# Fitting a helical minibinder to the strands of CheW

An isoleucine on a beta strand, directly after an arginine and a glutamate, sets the character of this site, where hydrophobic and charged side chains lie close together. The target is the chemotaxis protein CheW from Salicibibacter, and the binder is a helical minibinder of 76 residues.

Target sequence: MRHIKMKTQTSVFSQSPDSQGNDQLEVILYEVGDVLFAIDILNVREIIQTSEVTESPNRHPSVEGVIQLRDEWIPVVNLANVLNVKTHAASKENKLMLLEKSRNKLAFHVQRVTKIRRLRWSDVEKPDALSKGLESNVAGVLHIDARIAFMLDEDKVITDIISQPVIIQDEKDQFR

Starting binder: SLTFEELDKIKEEALRLLDENKIEEAKELLRKNFSSTSLKFFFKNVLGEEYEENRDVFEELYREIFSEEDFKKHFQ

Predicted structure:
């Protein structure tokens, strides 16, 4: 391990004037199957290699199981399943994206994470015909390098998985 | 835009500059490639173990490149 020694020169702090109307957006580009997505980099806590997923009784069909990360068991969400997108066989490029959420730790299983792109919020278009089939889970659309990238509404996806209601089946049939 | 291959190259160069005690060159390299938000991402996800083992060094670089206010905003 390299020993890095830094000079102790303390420079005068210059206040960075952060404008309140900041239009800056930085995204991580990733793929679910062959579909390109973008996520605000602020919403990603960690990107880790896939590892053995411990099977668990799944309350949600899109949860593959759990992994242990340090002291916590983190549900792994099959994002392709959530989005109804076809995938290929698992590969070394598959990643788990742990999202930045204060109390609910979830990891999205994605097929590839490609690059960071600087954009402006004004570059984000409203979902429309381009997002057909994804519409309830997409917050925006981007045009990147001759491809369409969808911005996922990750809060909605997480909420649907955590808070999916338990449906009491067959009460109606029992009264027959 | 920066691919993860390009990020690895920046990692190698930053570590080389720091090892050679070329602190101002390392700061300029990082400043021109990253924002206050993406530099935190770079530390955690690209530097990884090098960052975790040398937190004081990299976090001071961060403060010198951006500000204490930005550091508090992004680093608990």
């Amino acid at each position: 391990m390299r020993h890095i020694k830094m000079k102790t020169q303390t420079s005068v702090f210059s206040q960075s004037p952060d404008s309140q109307g900041n239009d800056q957006l930085e995204v991580i580009l990733y793929e679910v199957g062959d579909v390109l997505f973008a996520i605000d980099i602020l919403n990603v806590r960690e990107i880790i290699q896939t590892s053995e997923v411990t099977e668990s009784p799944n309350r949600h069909p899109s949860v593959e199981g759990v992994i242990q990360l340090r002291d916590e068991w983190i549900p792994v969400v099959n994002l392709a399943n959530v989005l109804n997108v076809k995938t290929h066989a698992a590969s070394k490029e598959n990643k788990l994206m742990l999202l930045e959420k204060s109390r609910n730790k979830l990891a999205f299983h994605v097929q590839r994470v490609t690059k960071i792109r600087r954009l402006r919020w004004s570059d984000v278009e409203k979902p429309d015909a381009l997002s057909k089939g994804l519409e309830s889970n997409v917050a925006g659309v981007l045009h990147i390098d001759a491809r369409i990238a969808f911005m996922l509404d990750e809060d909605k996806v997480i909420t649907d998985i955590i808070s999916q209601p338990v449906i009491i089946q067959d009460e109606k049939d029992q009264f027959r | 835009s920066l691919t993860f291959e390009e990020l690895d190259k920046i990692k190698e160069e930053a570590l080389r500059l720091l090892d050679e005690n070329k602190i101002e060159e390392a700061k300029e390299l990082l400043r021109k490639n990253f924002s206050s938000t993406s530099l935190k991402f770079f530390f955690k996800n690209v530097l990884g173990e090098e960052y975790e083992e040398n937190r004081d060094v990299f976090e001071e670089l961060y403060r010198e490149i951006f500000s204490e206010e930005d550091f508090k905003k992004h680093f608990q």

All structures and outcomes here are computed predictions, with nothing measured in the laboratory. The isoleucine is CheW Ile47. The starting binder, which the model cannot place on CheW with confidence, serves as the first lead.

## Step 1: Asn45 to Thr

Changing binder Asn45 to Thr in helix 3 strengthens the modelled interaction, and this design becomes the current lead. The binder now has a defined position, with Thr45 packing against CheW Ile47 and hydrogen bonding to its backbone. Threonine probably suits the spot because it offers both a hydroxyl and a methyl group on a short side chain.

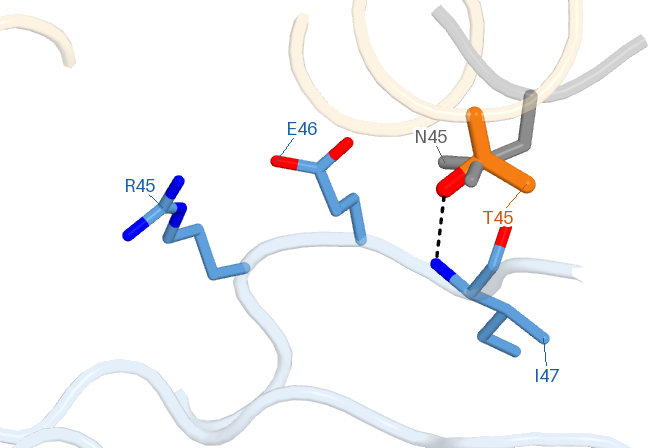
Binder Asn45 to Thr, with the old side chain in gray, the new one in orange, and CheW Arg45, Glu46 and Ile47 in blue. Only one of the repeated predictions is pictured each time, with dashes for its possible hydrogen bonds; the text goes by what most predictions agree on, which may be fewer bonds.

## Step 2: Phe4 to Tyr

Binder Phe4 to Tyr, in helix 1, ranks far lower and is dropped. Phenylalanine rests against CheW Val113, Thr114 and Lys115, whereas the tyrosine variant cannot be placed reliably. The added hydroxyl may be hard to accommodate against this strand.

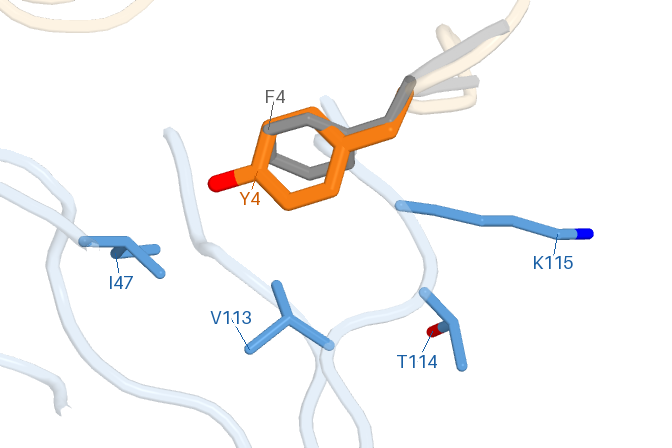
Binder Phe4 to Tyr near CheW Ile47, Val113, Thr114 and Lys115.

## Step 3: Ser35 to Asn and Thr37 to Arg

Together, binder Ser35 to Asn and Thr37 to Arg are expected to hurt badly, so neither is kept. In the current lead, loop residue Ser35 hydrogen bonds to CheW Glu26, and Thr37 in helix 3 lies against CheW Leu42. The variant has no dependable binding mode. Larger side chains may crowd this area, though either edit could be responsible.

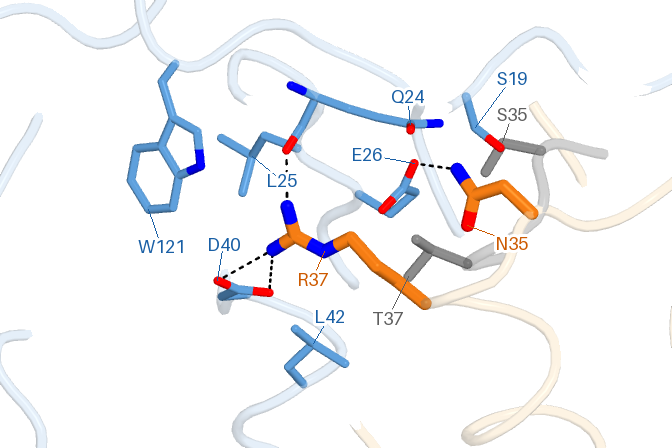
Binder Ser35 to Asn and Thr37 to Arg among CheW residues including Glu26, Asp40 and Leu42.

## Step 4: Ser36 to Asp

The ranking stays about the same with binder Ser36 to Asp, and the current lead stands. Neither side chain makes lasting contact with CheW from this helix 3 position, which may explain the tolerance. The binder shifts and its Thr37 gains a hydrogen bond to CheW Glu26, without evident benefit.

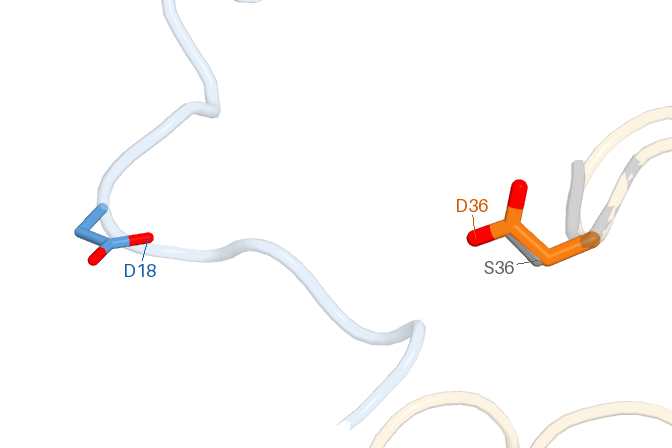
Binder Ser36 to Asp, shown with CheW Asp18.

## Step 5: Lys40 to His and Thr45 to Val

The modelled interaction gets weaker with binder Lys40 to His and Thr45 to Val, and both are discarded. Histidine gives up the lysine's salt bridge to CheW Glu100. Valine touches CheW Glu46 and Ile47 but has no hydroxyl for the backbone hydrogen bond. As the binder moves, its Phe4 reaches CheW Ile47 and Ile116, while its Asn33 backbone loses a hydrogen bond to CheW Arg118. The extra packing apparently fails to repay the polar losses.

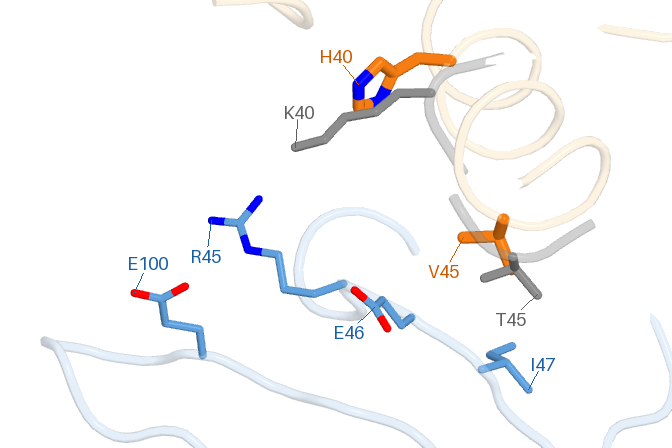
Binder Lys40 to His and Thr45 to Val with CheW Glu46, Ile47 and Glu100.

## Step 6: Ser1 to Gln

At the binder's N-terminus, Ser1 to Gln ranks lower and is set aside. Both residues lie against CheW Arg117, and although the binder repositions, the contacts do not explain the decline.

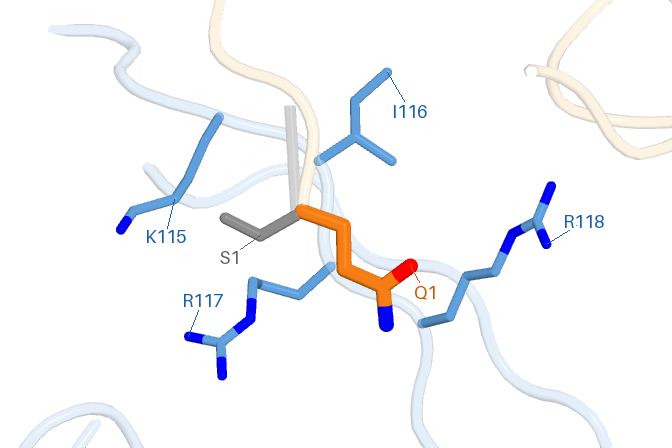
Binder Ser1 to Gln beside CheW Lys115 through Arg118.

## Step 7: Phe4 to Asn

Binder Phe4 to Asn greatly weakens the modelled interaction, so phenylalanine stays. Without the ring against CheW Val113, Thr114 and Lys115, the binder's placement becomes uncertain. Taken with the tyrosine result, this suggests a preference for a sizeable, fully nonpolar side chain.

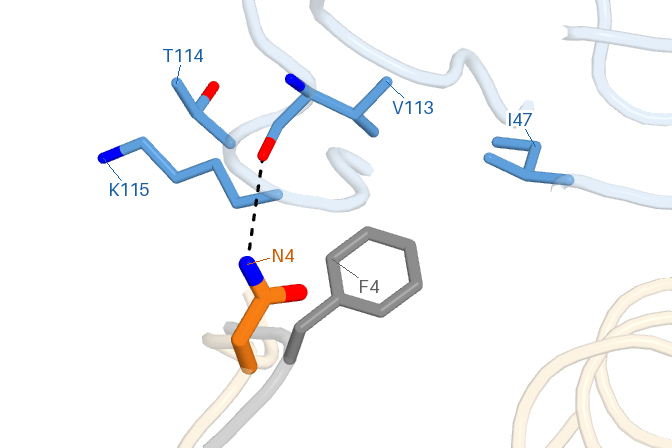
Binder Phe4 to Asn near CheW Val113, Thr114 and Lys115.

## Step 8: Phe41 to Arg

With binder Phe41 to Arg in helix 3, the design ranks far lower and is rejected. The phenylalanine sits among CheW Ile28, Ile41, Val44, Ile47 and Ile116, and the model finds no convincing complex once arginine replaces it. Burying a charge in such hydrophobic surroundings is likely to be costly.

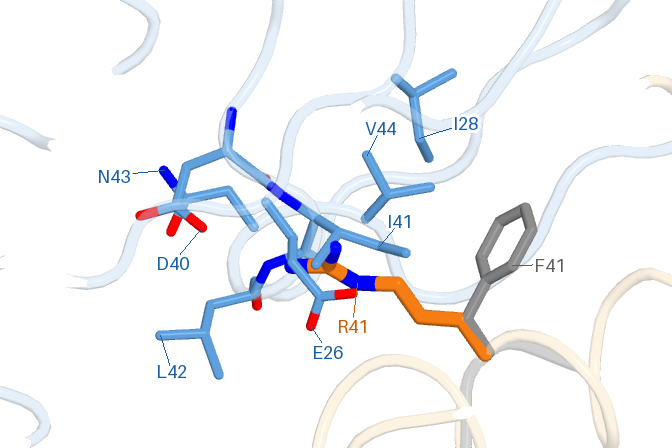
Binder Phe41 to Arg, overlaid on the earlier design's pose, with CheW Ile28, Ile41 and Val44.

## Step 9: Phe66 to Ala

Binder Phe66 to Ala, in helix 5, is expected to hurt severely and is not adopted. The ring touches CheW Pro17 in the current lead, while the alanine variant cannot be positioned with confidence. That contact seems too modest to explain the result, so the ring may also support the binder's own fold.

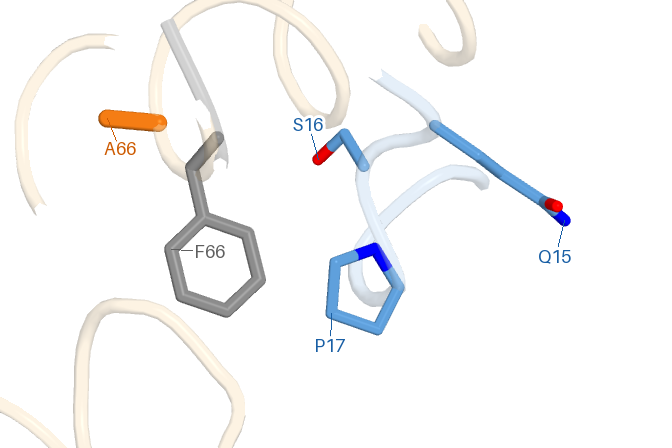
Binder Phe66 to Ala, overlaid on the earlier design's pose, with CheW Gln15, Ser16 and Pro17.

## Step 10: Lys44 to Arg

Binder Lys44 to Arg, in helix 3, makes the modelled interaction much stronger and joins Thr45 in the current lead. The lysine holds its positive charge close to that of CheW Arg45. Arginine instead packs against that residue and forms a salt bridge with CheW Glu100. Since the charge is unchanged, the gain probably comes from the longer reach and flat guanidinium group.

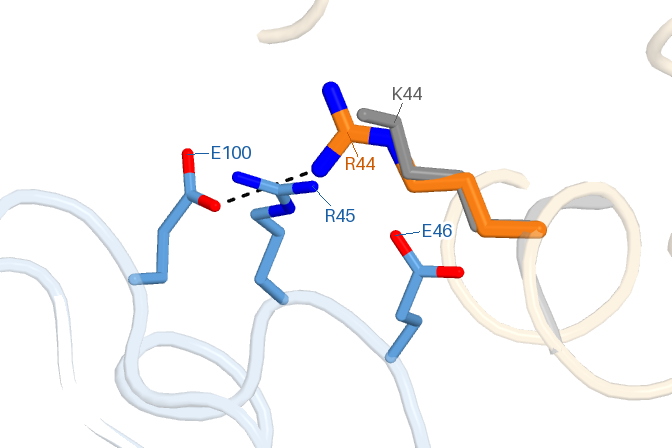
Binder Lys44 to Arg with CheW Arg45, Glu46 and Glu100.

## Step 11: Phe4 to Tyr and Phe66 to Tyr

Combining binder Phe4 to Tyr with Phe66 to Tyr ranks far lower, and both phenylalanines remain. Tyr4 keeps the contact with CheW Val113 and the backbone hydrogen bond to Thr114, but loses the packing against Thr114 and Lys115. Binder position 66 has no steady contact with either ring. The complex shifts, bringing binder Glu52 onto CheW Arg70 and binder Arg44 near the like charge of CheW Arg45. Step 2 makes Tyr4 the likelier cause without clearing Tyr66.

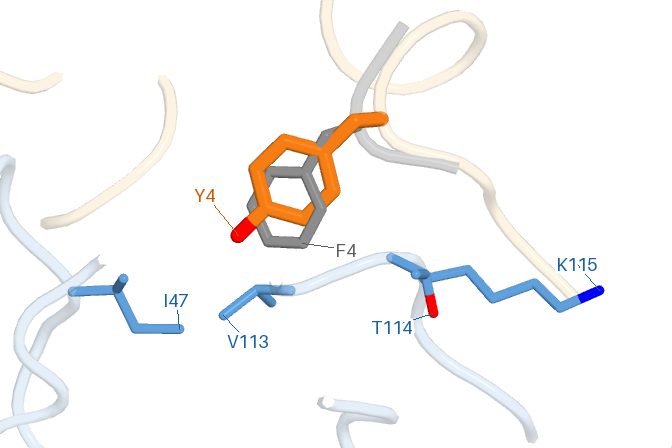
Binder Phe4 to Tyr beside CheW Val113, Thr114 and Lys115.

## Step 12: Thr45 to Asn

Reverting binder Thr45 to Asn weakens the modelled interaction, so threonine is retained. Asparagine still hydrogen bonds to the CheW Ile47 backbone, but packs against Glu46 in place of Ile47. In the shifted complex, binder Thr37 loses CheW Ile41 and binder Phe41 loses CheW Val44. Binder Arg44 gains a bond to the CheW Arg45 backbone but also nears its positive charge. Threonine's advantage seems to lie in combining the hydrogen bond with packing on Ile47.

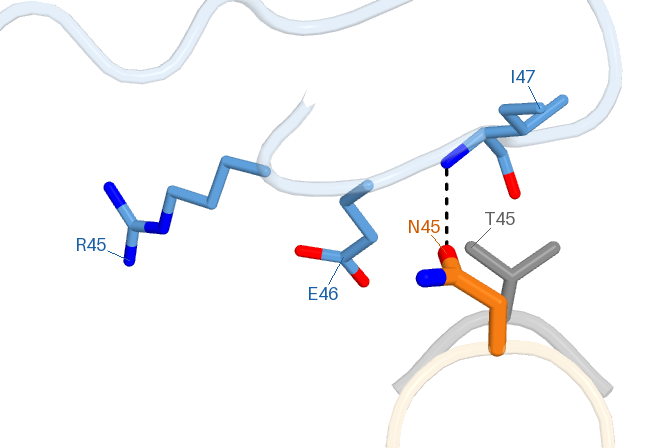
Binder Thr45 to Asn alongside CheW Arg45, Glu46 and Ile47.

## Step 13: Leu7 to Ile

In binder helix 1, Leu7 to Ile ranks much lower and goes no further. Leucine only grazes CheW Ile116, whereas isoleucine packs against it, and binder Leu18 picks up CheW Ile4. However, binder Thr45 loses its hydrogen bond to CheW Ile47. A beta-branched residue may disturb the packing of the helices, with consequences elsewhere in the interface.

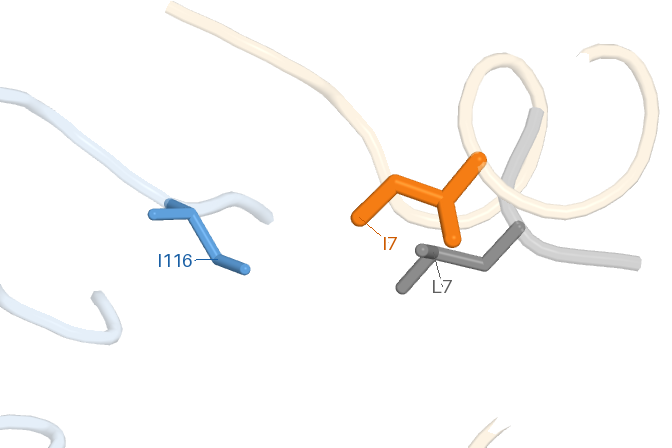
Binder Leu7 to Ile next to CheW Ile116.

## Step 14: Phe41 to His

The modelled interaction becomes far weaker with binder Phe41 to His, and the edit is dropped. No reliable arrangement replaces the one in which phenylalanine nestles among the CheW isoleucines and Val44. Histidine keeps a ring but is smaller and more polar, so both this and the arginine result point to a need for hydrophobic bulk.

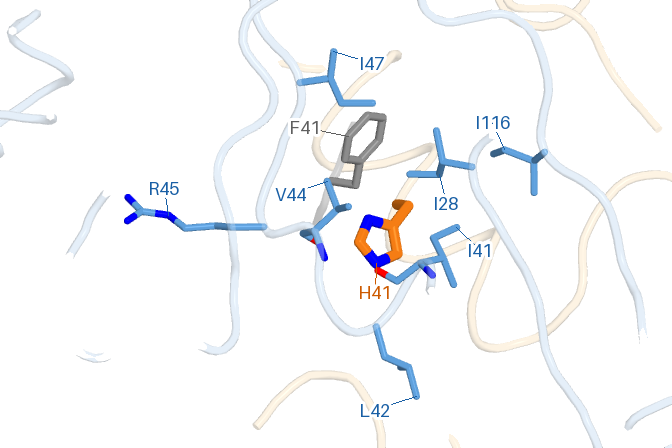
Binder Phe41 to His among CheW Ile28, Ile41, Val44, Ile47 and Ile116.

## Step 15: Ser1 to Val and Arg44 to Phe

Binder Ser1 to Val with Arg44 to Phe is expected to hurt greatly, leaving the current lead unchanged. Beforehand, Ser1 touches CheW Arg117, and Arg44 engages CheW Arg45 and Glu100. Afterwards, the model is unsure where the binder belongs. Phenylalanine's inability to form the salt bridge is a plausible cause, but the valine may contribute too.

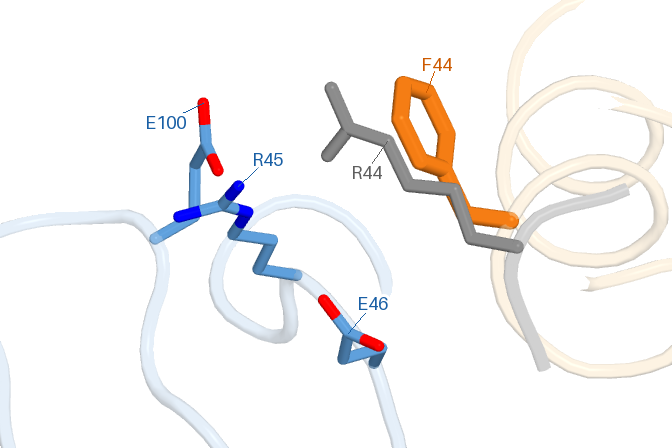
Binder Arg44 to Phe with CheW Arg45, Glu46 and Glu100.

## Step 16: Ser38 to Arg

Changing binder Ser38 to Arg in helix 3 gives a far lower rank, and serine stays. Its hydrogen bond to CheW Glu26 gives way to packing and a salt bridge, but the new charge lies near CheW Arg118. The binder moves, gaining contacts with CheW Val44, Arg45 and Ile47, while its Asn33, Ser35 and Thr37 lose their respective contacts with CheW Arg118, Glu26 and Ile41. Bulk and repulsion probably outweigh the salt bridge.

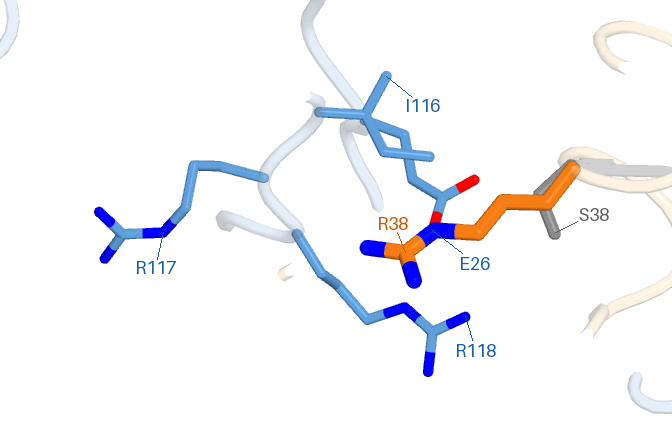
Binder Ser38 to Arg near CheW Glu26 and Arg118, with the old binder overlaid on the new pose.

## Step 17: Thr37 to Ser and Glu52 to Tyr

Binder Thr37 to Ser and Glu52 to Tyr are together expected to help, and both enter the current lead. Ser37 keeps the contact with CheW Leu42 but gives up Ile41. In helix 4, where Glu52 only brushes CheW Arg70, tyrosine packs against Arg70 and Glu46 and hydrogen bonds to the latter. The binder shifts, and its Glu49 forms a salt bridge with CheW Arg70. Closer engagement of helix 4 may explain the gain, but neither edit is tested alone.

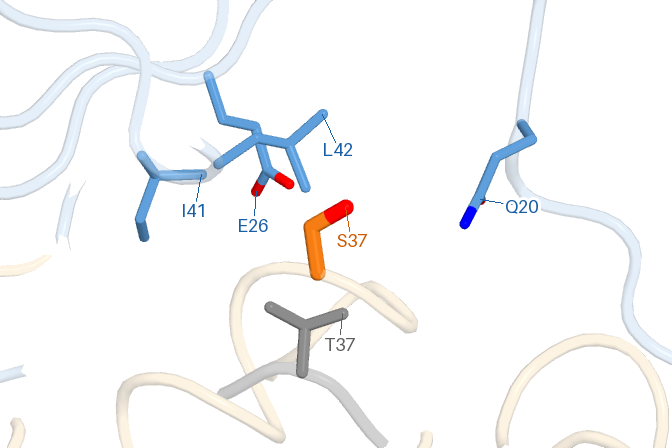
Binder Thr37 to Ser with CheW Glu26, Ile41 and Leu42.

## The design with Thr37 to Ser, Lys44 to Arg, Asn45 to Thr and Glu52 to Tyr

The design from step 17 is the best overall. It ranks far higher than the start, and its interface is predicted with confidence.

Final binder: SLTFEELDKIKEEALRLLDENKIEEAKELLRKNFSSSSLKFFFRTVLGEEYYENRDVFEELYREIFSEEDFKKHFQ

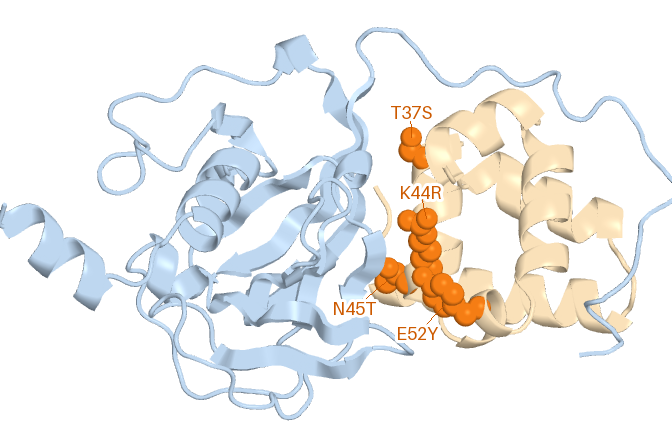
The whole final complex, with CheW in pale blue, the binder in pale orange and the side chains that differ from the start as orange spheres.

## What CheW wants from a binder

The predictions favor two phenylalanine anchors. Binder Phe41 occupies the hydrophobic patch formed by CheW Ile28, Ile41, Val44, Ile47 and Ile116. Binder Phe4 covers CheW Val113 through Lys115, where the backbones of binder Leu2 and Phe4 pair with those of CheW Ile116 and Thr114.

Around these anchors, the favored binder has threonine at 45 to meet both the backbone and the surface of CheW Ile47, and arginine at 44 to reach CheW Glu100. Small hydroxyl side chains suit binder positions 35, 37 and 38, near CheW Glu26 and Leu42. Binder Tyr52 and Glu49 extend the interface over CheW Glu46 and Arg70, although the support for Tyr52 comes only in combination with Ser37.

The predictions argue against polar groups at either anchor, bulky positive residues near CheW Glu26, glutamine at binder position 1, isoleucine at 7 and alanine at 66. They also suggest that a new contact is worth little if it displaces the hydrogen bonds and packing already in place.